A minibinder for a putative transcriptional regulator from Acidilobus

A serine on one helix of the target, a putative transcriptional regulator from Acidilobus, is the most distinctive residue of this site. The starting minibinder, 94 residues long, reaches it with both side chains and backbone. The structures and binding effects described here come from prediction, and none is measured.

Target: MLAMAEDEWVKSKLQEVLEKISSEDKRITPQRVLLTKLILSKVKEHASLKELFDAAQEELPRVGISTVYNTIKMLESMGIVDTFIVNDKLRIDQPIPHINVYCLDSDKIFDVDGDVASTVMDSLKSKGLNVKKIVVEAYCSGEKKEDRGPGDSISNLI

Starting binder: DEDDDDELKIKVEQDRDDDGNYVFRLTIEVDGKEAEARVELDRDGDVDVDEDNENGLEVIVELEQDDDGYVNLRVARTPGSKFQEVRVKPERAQ

Predicted starting complex, target first:
């Protein structure tokens, strides 16, 4: 069930990638297709290069990390994914303006969506900024210290 | 030898495969560790990289083509570190 919904989204996005590759007269190989599908399937997780490489080796035991890296860079050059470096790791991301939170205590990344994200983006746009990306560094454990107050985490994101 | 051991030592050898594609063979060394890479550039400009990192050194290898017929072989230990470049002109077979 879950794999069926993700397959449809990934299949649609993969079709877009293959059309872009063809329009640039570049070869489409089975390995490139598999790696593209894998990368697309982990965009919303903000997978690191290492995580993608480990996952790729499960399907392609002889694949090298350079092949995974170069596939990511190809997709980035086509506007299909975005990348950023945090804590010396290359992470993949959706190529749209949004807010990422990097958790200093767990090395995890999640997105801020909904009304909070819209408010922040609108405020920055009202200042004349054409925002590409916002990365917030935070402690995400939810540790509540008496000197921080109940709403500090939410307030600091705004 | 403490400071000098951080820089990658990159040796590049050139060859052609049976189809006439350019092949670059890299030997990369630092801190007594070694990695090897085979970079193939075909006639359509497509690049394939096959590295052997099992000798204790993991590297990322990239080929970047210049308009003047040169290529840059770019090597880094991590995606966040500075890539070292070797600029070469693909050789004709002799």
């Amino acid at each position: 069930m879950l794999a069926m919904a993700e397959d449809e989204w990934v299949k649609s996005k993969l079709q877009e990638v293959l059309e872009k590759i063809s329009s640039e007269d570049k070869r489409i190989t089975p390995q490139r297709v598999l790696l593209t599908k894998l990368i697309l399937s982990k965009v919303k997780e903000h997978a690191s290069l290492k995580e993608l490489f480990d996952a790729a080796q499960e399907e392609l035991p002889r694949v090298g990390i350079s092949t995974v890296y170069n596939t990511i860079k190809m997709l980035e050059s086509m506007g299909i994914v975005d990348t950023f470096i945090v804590n010396d790791k290359l992470r993949i991301d959706q190529p749209i303006p949004h807010i990422n939170v990097y958790c200093l205590d767990s090395d995890k990344i999640f997105d801020v969506d909904g009304d909070v994200a819209s408010t922040v983006m609108d405020s920055l746009k009202s200042k004349g900024l054409n925002v590409k990306k916002i990365v917030v560094e935070a402690y995400c454990s939810g540790e509540k210290k008496e000197d921080r107050g109940p709403g500090d985490s939410i307030s600091n994101l705004i | 030898d403490e400071d000098d051991d951080d820089e990658l030592k990159i040796k590049v050898e050139q060859d052609r495969d049976d189809d006439g594609n350019y092949v670059f063979r890299l030997t990369i060394e630092v801190d007594g560790k070694e990695a090897e890479a085979r970079v193939e550039l075909d006639r359509d400009g497509d690049v394939d990289v096959d590295e052997d990192n099992e000798n204790g050194l993991e590297v990322i290898v990239e080929l970047e083509q210049d308009d003047d017929g040169y290529v840059n072989l770019r090597v880094a230990r991590t995606p966040g570190s500075k890539f070292q470049e070797v600029r070469v002109k693909p050789e004709r077979a002799q």

The serine is S66. Target residues I65, T67, Y69 and N70, also helical, face the binder's fourth and fifth strands and nearby loops, while a binder loop reaches target L49 and L90. Edits always refer to the binder, and each design is made from and compared with the reference, the best design so far.

Design 1 is D42Y+E51Y+G80W+F83M. Binder E51 lies against target G64 and hydrogen-bonds to the S66 side chain and the backbone of I65 and S66. F83 rests on target Y69, G80 grazes target I85 and D88, and D42 has no stable partner. Predicted binding is much weaker, and no reliable complex emerges. Losing the glutamate's hydrogen bonds is a plausible cause, though any of the edits could contribute.

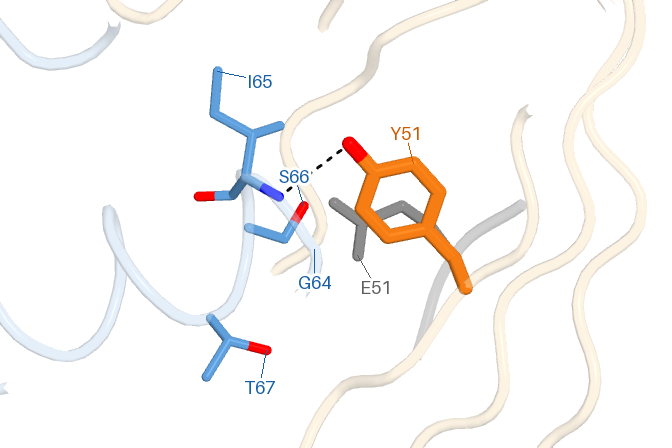
E51Y beside target G64, I65, S66 and T67, with the old side chain gray, the new one orange and target residues blue. Dashes in these pictures mark polar contacts in a single prediction; some don't hold up in repeat predictions, and the text doesn't count them.

Design 2 makes the single edit F83V, in the loop residue resting on target Y69. It is predicted to bind much worse. Valine keeps no lasting contact with the target, probably because it is too short to reach the tyrosine that the phenyl ring covers.

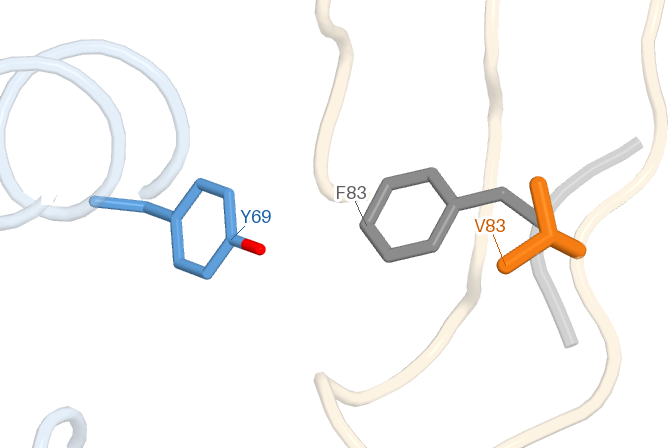
F83V and target Y69.

Design 3 is V49I+N53E+E58Q+V61F. Binder V49, on strand 4, touches target S66 and makes a backbone hydrogen bond to T67; V61, on strand 5, bonds through its backbone to S66 and N70. Loop residues E58 and, faintly, N53 touch target I65. Predicted affinity falls. Binder I49 loses the T67 bond, E53 brushes target F53 and Q57, and Q58 stays on I65. F61 keeps its backbone bonds and adds packing against S66. Its ring may be too bulky here, but the edits cannot be separated.

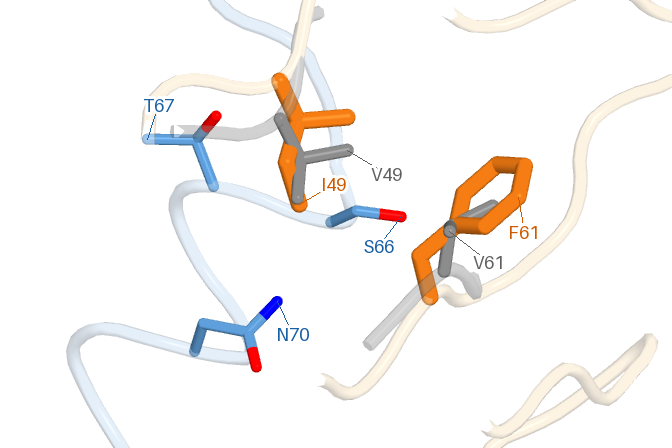
V49I and V61F beside target S66, T67 and N70.

Design 4 is D42T+P79L+G80L. In the binder loop, P79 sits against target L49 and L90, and G80 skims I85 and D88; D42 has no regular contact. The combination is predicted to be deleterious. Binder L79 extends its reach to target Y69, L80 settles against I85 and D88, and T42 stays unengaged. The extra contact may fail to pay for replacing proline and glycine, both of which shape a loop's backbone.

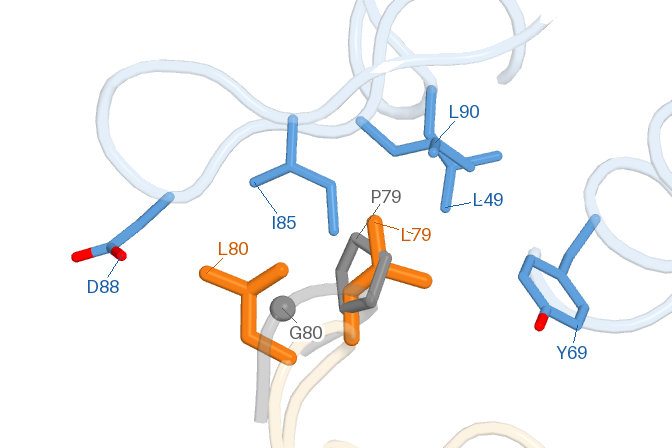
P79L and G80L with target L49, Y69, I85, D88 and L90.

Design 5 is D44Y, at a loop position with no consistent target contact. Predicted binding is stronger, and this becomes the reference. The tyrosine only brushes target D25, too little to explain the gain. Removing a negative charge near that aspartate may help.

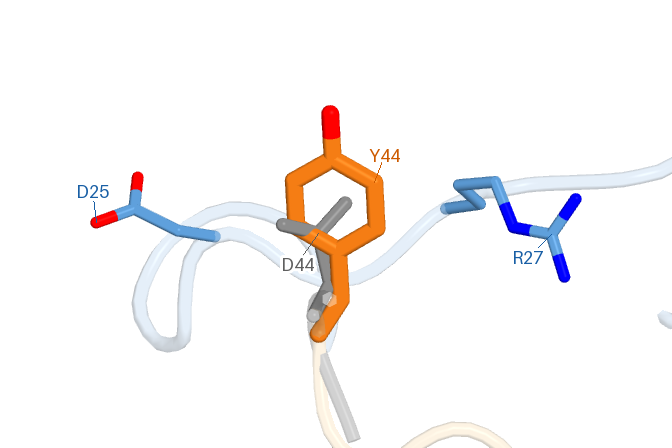
D44Y near target D25 and R27.

Design 6 is D46Q. In the new reference, this strand 4 aspartate forms a salt bridge with target R27. Predicted affinity drops. Glutamine makes only glancing contact with target R27, I28 and T29, which suggests that the arginine needs a charged partner and that polarity alone is not enough.

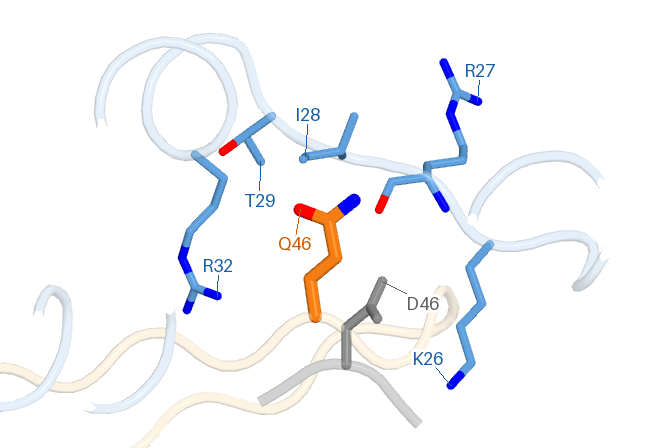
D46Q among target K26, R27, I28, T29 and R32.

Design 7 is D46P+V61A+P79I+F83W. The old residues supply the salt bridge to target R27, backbone bonds to S66 and N70, packing on L49 and L90, and packing on Y69, respectively. The design is predicted to bind far worse, with no trustworthy placement on the target. Losing the charge at binder position 46 probably contributes, but several contacts are disturbed together.

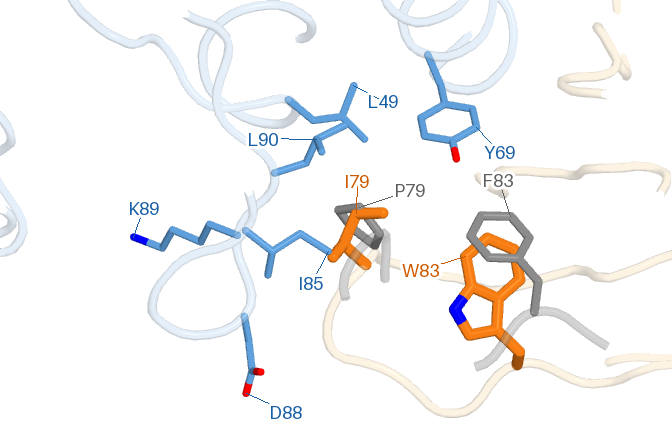
P79I and F83W with target L49, Y69, I85 and L90.

Design 8 is D46N+I60T+G80M+S81G. Binder D46 pairs with target R27, I60 lies on Y69, G80 is just in reach of I85 and D88, and S81 of D88. Predicted affinity falls sharply, and the binding mode becomes uncertain. Neutralizing the aspartate and putting a polar threonine against the tyrosine ring are both plausible costs.

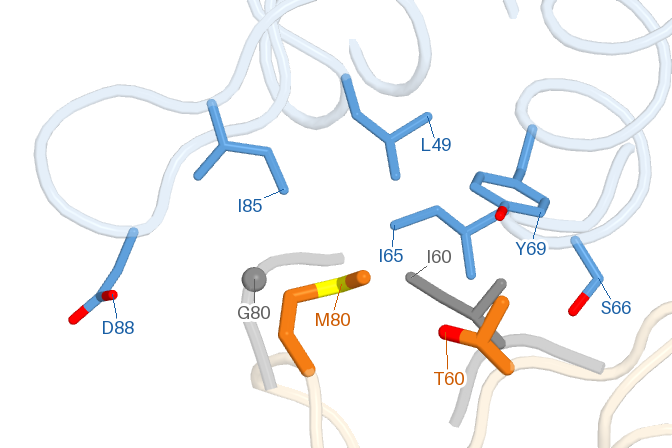
I60T and G80M with target I65, S66, Y69, I85 and D88.

Design 9 is V49I alone, replacing the valine that touches target S66 and bonds to T67. The edit is predicted to be neutral, and the reference stays. Isoleucine keeps both interactions, so its extra methyl group seems to fit without adding anything.

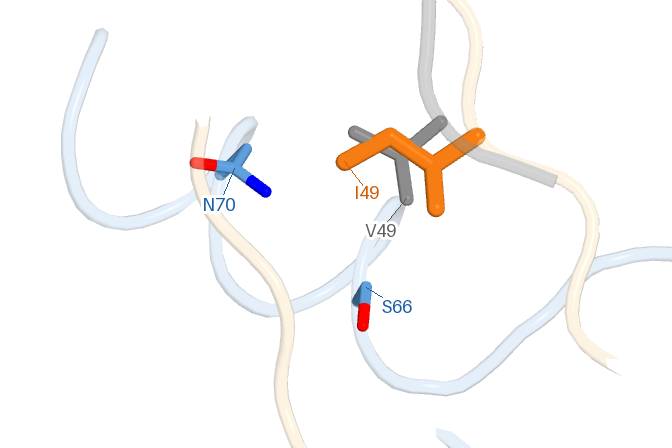
V49I beside target S66 and N70.

Design 10 is D42W+D46W+E58W. Both aspartates form salt bridges with target R27 in the reference, and E58 lies against target I65. Predicted binding is far weaker, with no dependable complex. The tryptophans remove the arginine's acidic partners and add considerable bulk, and either change could be responsible.

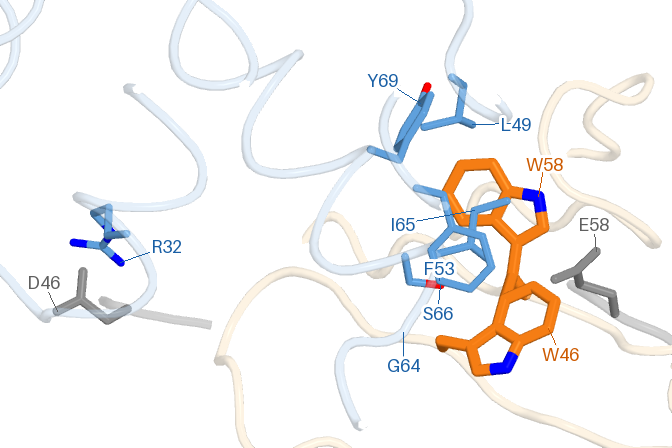
D46W and E58W, overlaid on the earlier pose, with target R32, F53, I65 and S66.

Design 11 is V61I+E62Q+G80A. Binder V61 holds the backbone bonds to target S66 and N70, while E62 only grazes Y69 and N70, and G80 only grazes I85 and D88. Predicted affinity rises, and all three edits enter the reference. Binder I61 keeps the backbone bonds, Q62 lies against target N70 and hydrogen-bonds to it, and A80 packs against I85 and D88. An amide can both donate and accept hydrogen bonds, which may suit the asparagine, although no edit earns the credit alone.

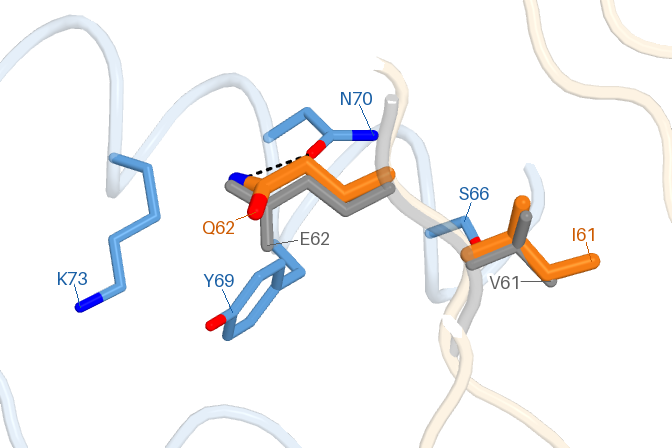
E62Q and V61I with target S66, Y69, N70 and K73.

Design 12 is N55P, in a binder loop residue that makes no persistent target contact. It is predicted to bind worse. The proline makes none either, and backbone hydrogen bonds actually appear from binder V47 to target R32 and from binder V59 to target S66. The contacts do not explain the loss; proline may strain this loop.

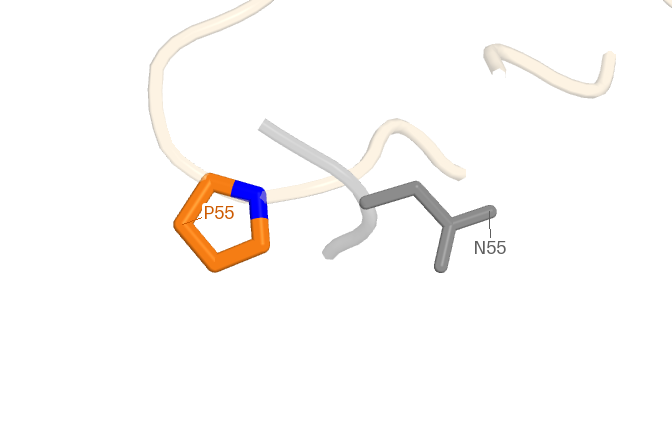
N55P, with the old binder overlaid on the new pose and no target residue close enough to draw.

Design 13 is Q14P+V49I+N53P+E58Q. Binder Q14, on strand 1, and N53 have no stable target contacts. V49 touches target S66 and bonds to T67, and E58 now only skims target F53 and I65. The set is predicted to be beneficial and becomes the reference. Binder Q58 packs against I65, I49 stays on S66 without the T67 bond, and neither proline engages the target. Since V49I alone is neutral in design 9, the gain may come from the glutamine's packing or from prolines stiffening the binder.

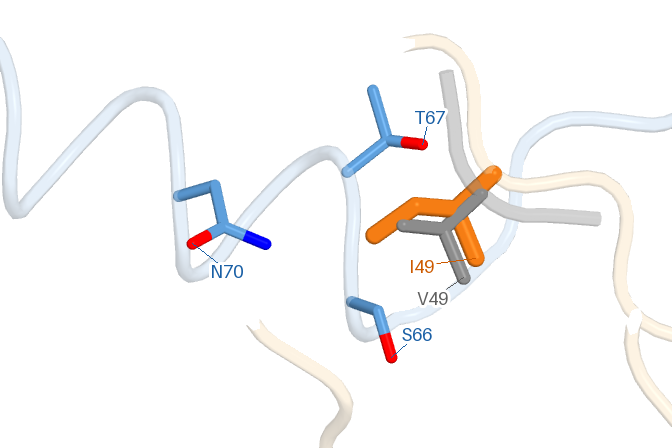
V49I with target S66, T67 and N70.

Design 14 is D42E+D50Q+E51L. Binder D42 and D50 lightly touch target R27 and R62, respectively, while E51 holds its hydrogen bonds to target I65 and S66. Predicted affinity falls steeply, and no convincing complex forms. A leucine side chain cannot accept hydrogen bonds, making E51L the likeliest cause.

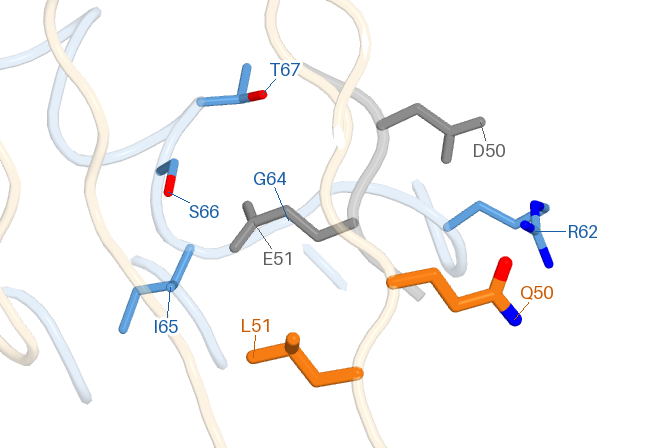
E51L and D50Q, overlaid on the earlier pose, with target R62, G64, I65, S66 and T67.

Design 15 is E51Q+I60V+Q62I. Binder E51 bonds to target I65 and S66, I60 rests on Y69, and Q62 bonds to N70. Predicted binding is much weaker, and the binder's position is unresolved. Glutamine keeps the glutamate's shape but lacks its charge, which may matter next to backbone NH groups at the start of a helix. The smaller valine and the loss of the amide facing N70 could also be responsible.

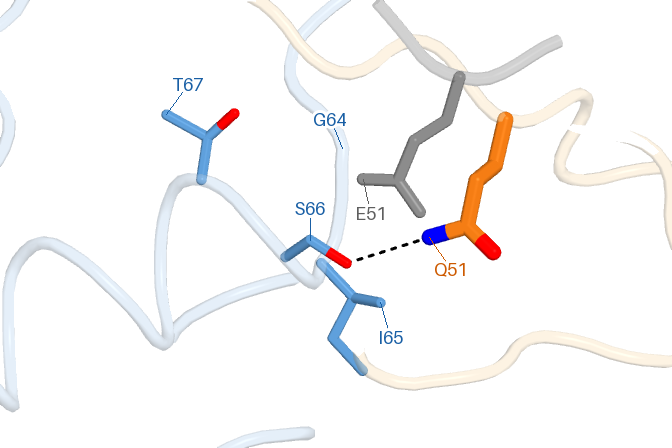
E51Q beside target G64, I65, S66 and T67.

Design 16 is D42E+D46N+V59I+I61P. Binder D42 grazes target R27, and D46 now bonds to the R27 backbone and forms a salt bridge with R32. The backbone of V59 bonds to target S66, and that of I61 to S66 and N70. The design is predicted to bind much worse, without a reliable docked structure. Proline lacks a backbone NH and disrupts strands, while asparagine cannot form the salt bridge, so either may be at fault.

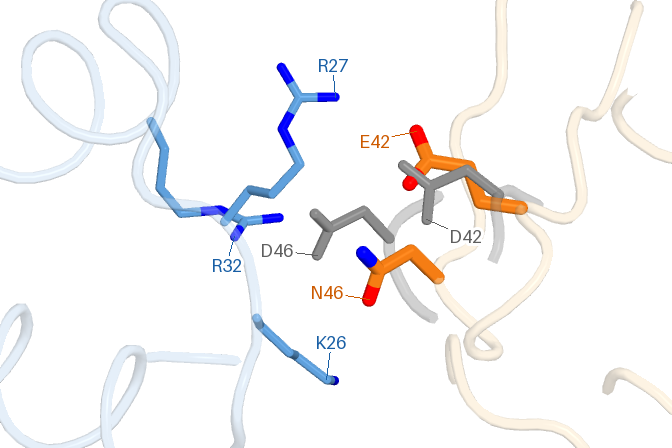
D46N and D42E, overlaid on the earlier pose, with target K26, R27 and R32.

Design 17 is I49L, at the strand 4 residue packed against target S66. The edit is predicted to be strongly deleterious. Leucine only brushes target S66, T67 and N70. Binder I60 gains contact with target I65, but D46 loses its salt bridge to R32. Valine and isoleucine both branch at the beta carbon and both work here, so that shape may be what seats the strand.

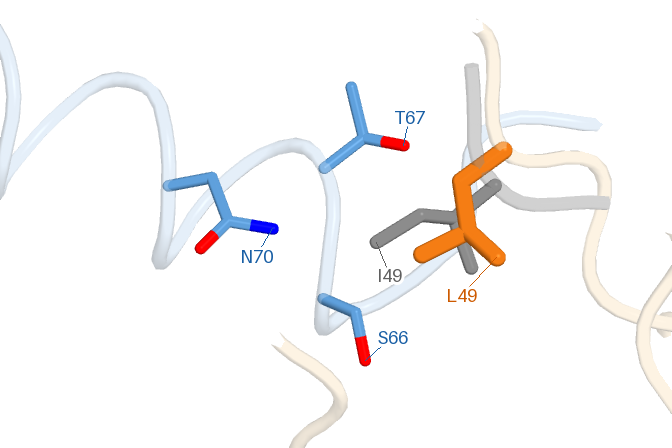
I49L with target S66, T67 and N70.

The best design overall is design 13, which carries Q14P+D44Y+V49I+N53P+E58Q+V61I+E62Q+G80A. It is predicted to bind far better than the start, with a confidently modelled interface.

Final binder: DEDDDDELKIKVEPDRDDDGNYVFRLTIEVDGKEAEARVELDRYGDVDIDEDPENGLQVIIQLEQDDDGYVNLRVARTPASKFQEVRVKPERAQ

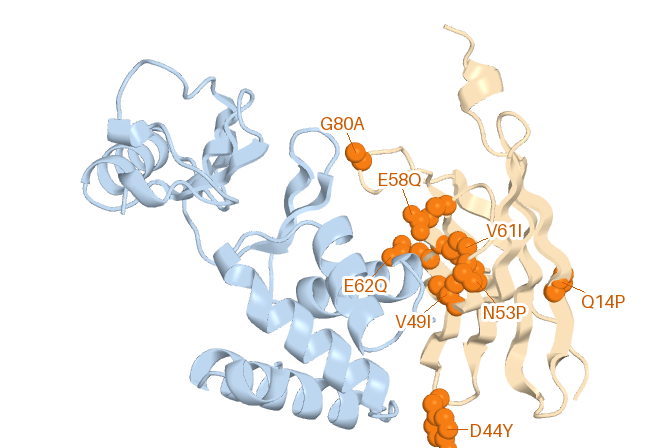
The final complex, with the target pale blue, the binder pale orange and side chains that differ from the start as orange spheres.

The predictions favor a binder built around target S66, with valine or isoleucine at binder position 49, backbone hydrogen bonds from positions 59 and 61, and glutamate at 51. Every replacement of that glutamate fares badly, though always alongside other edits. Toward the target's R27 and R32, they favor aspartate at 46 and tyrosine at 44, which packs on R27 in the final complex. Target Y69 is best served by hydrophobic cover from binder F83 and I60, and target L49 and L90 by binder P79. Glutamines at 58 and 62, facing target I65 and N70, and a small alanine at 80 are favored as parts of combinations.

The single edits argue against leucine at binder position 49, valine at 83, neutral glutamine at 46 and proline at 55. Large side chains at 61 and 80 also look unpromising, on the less direct evidence of combined edits.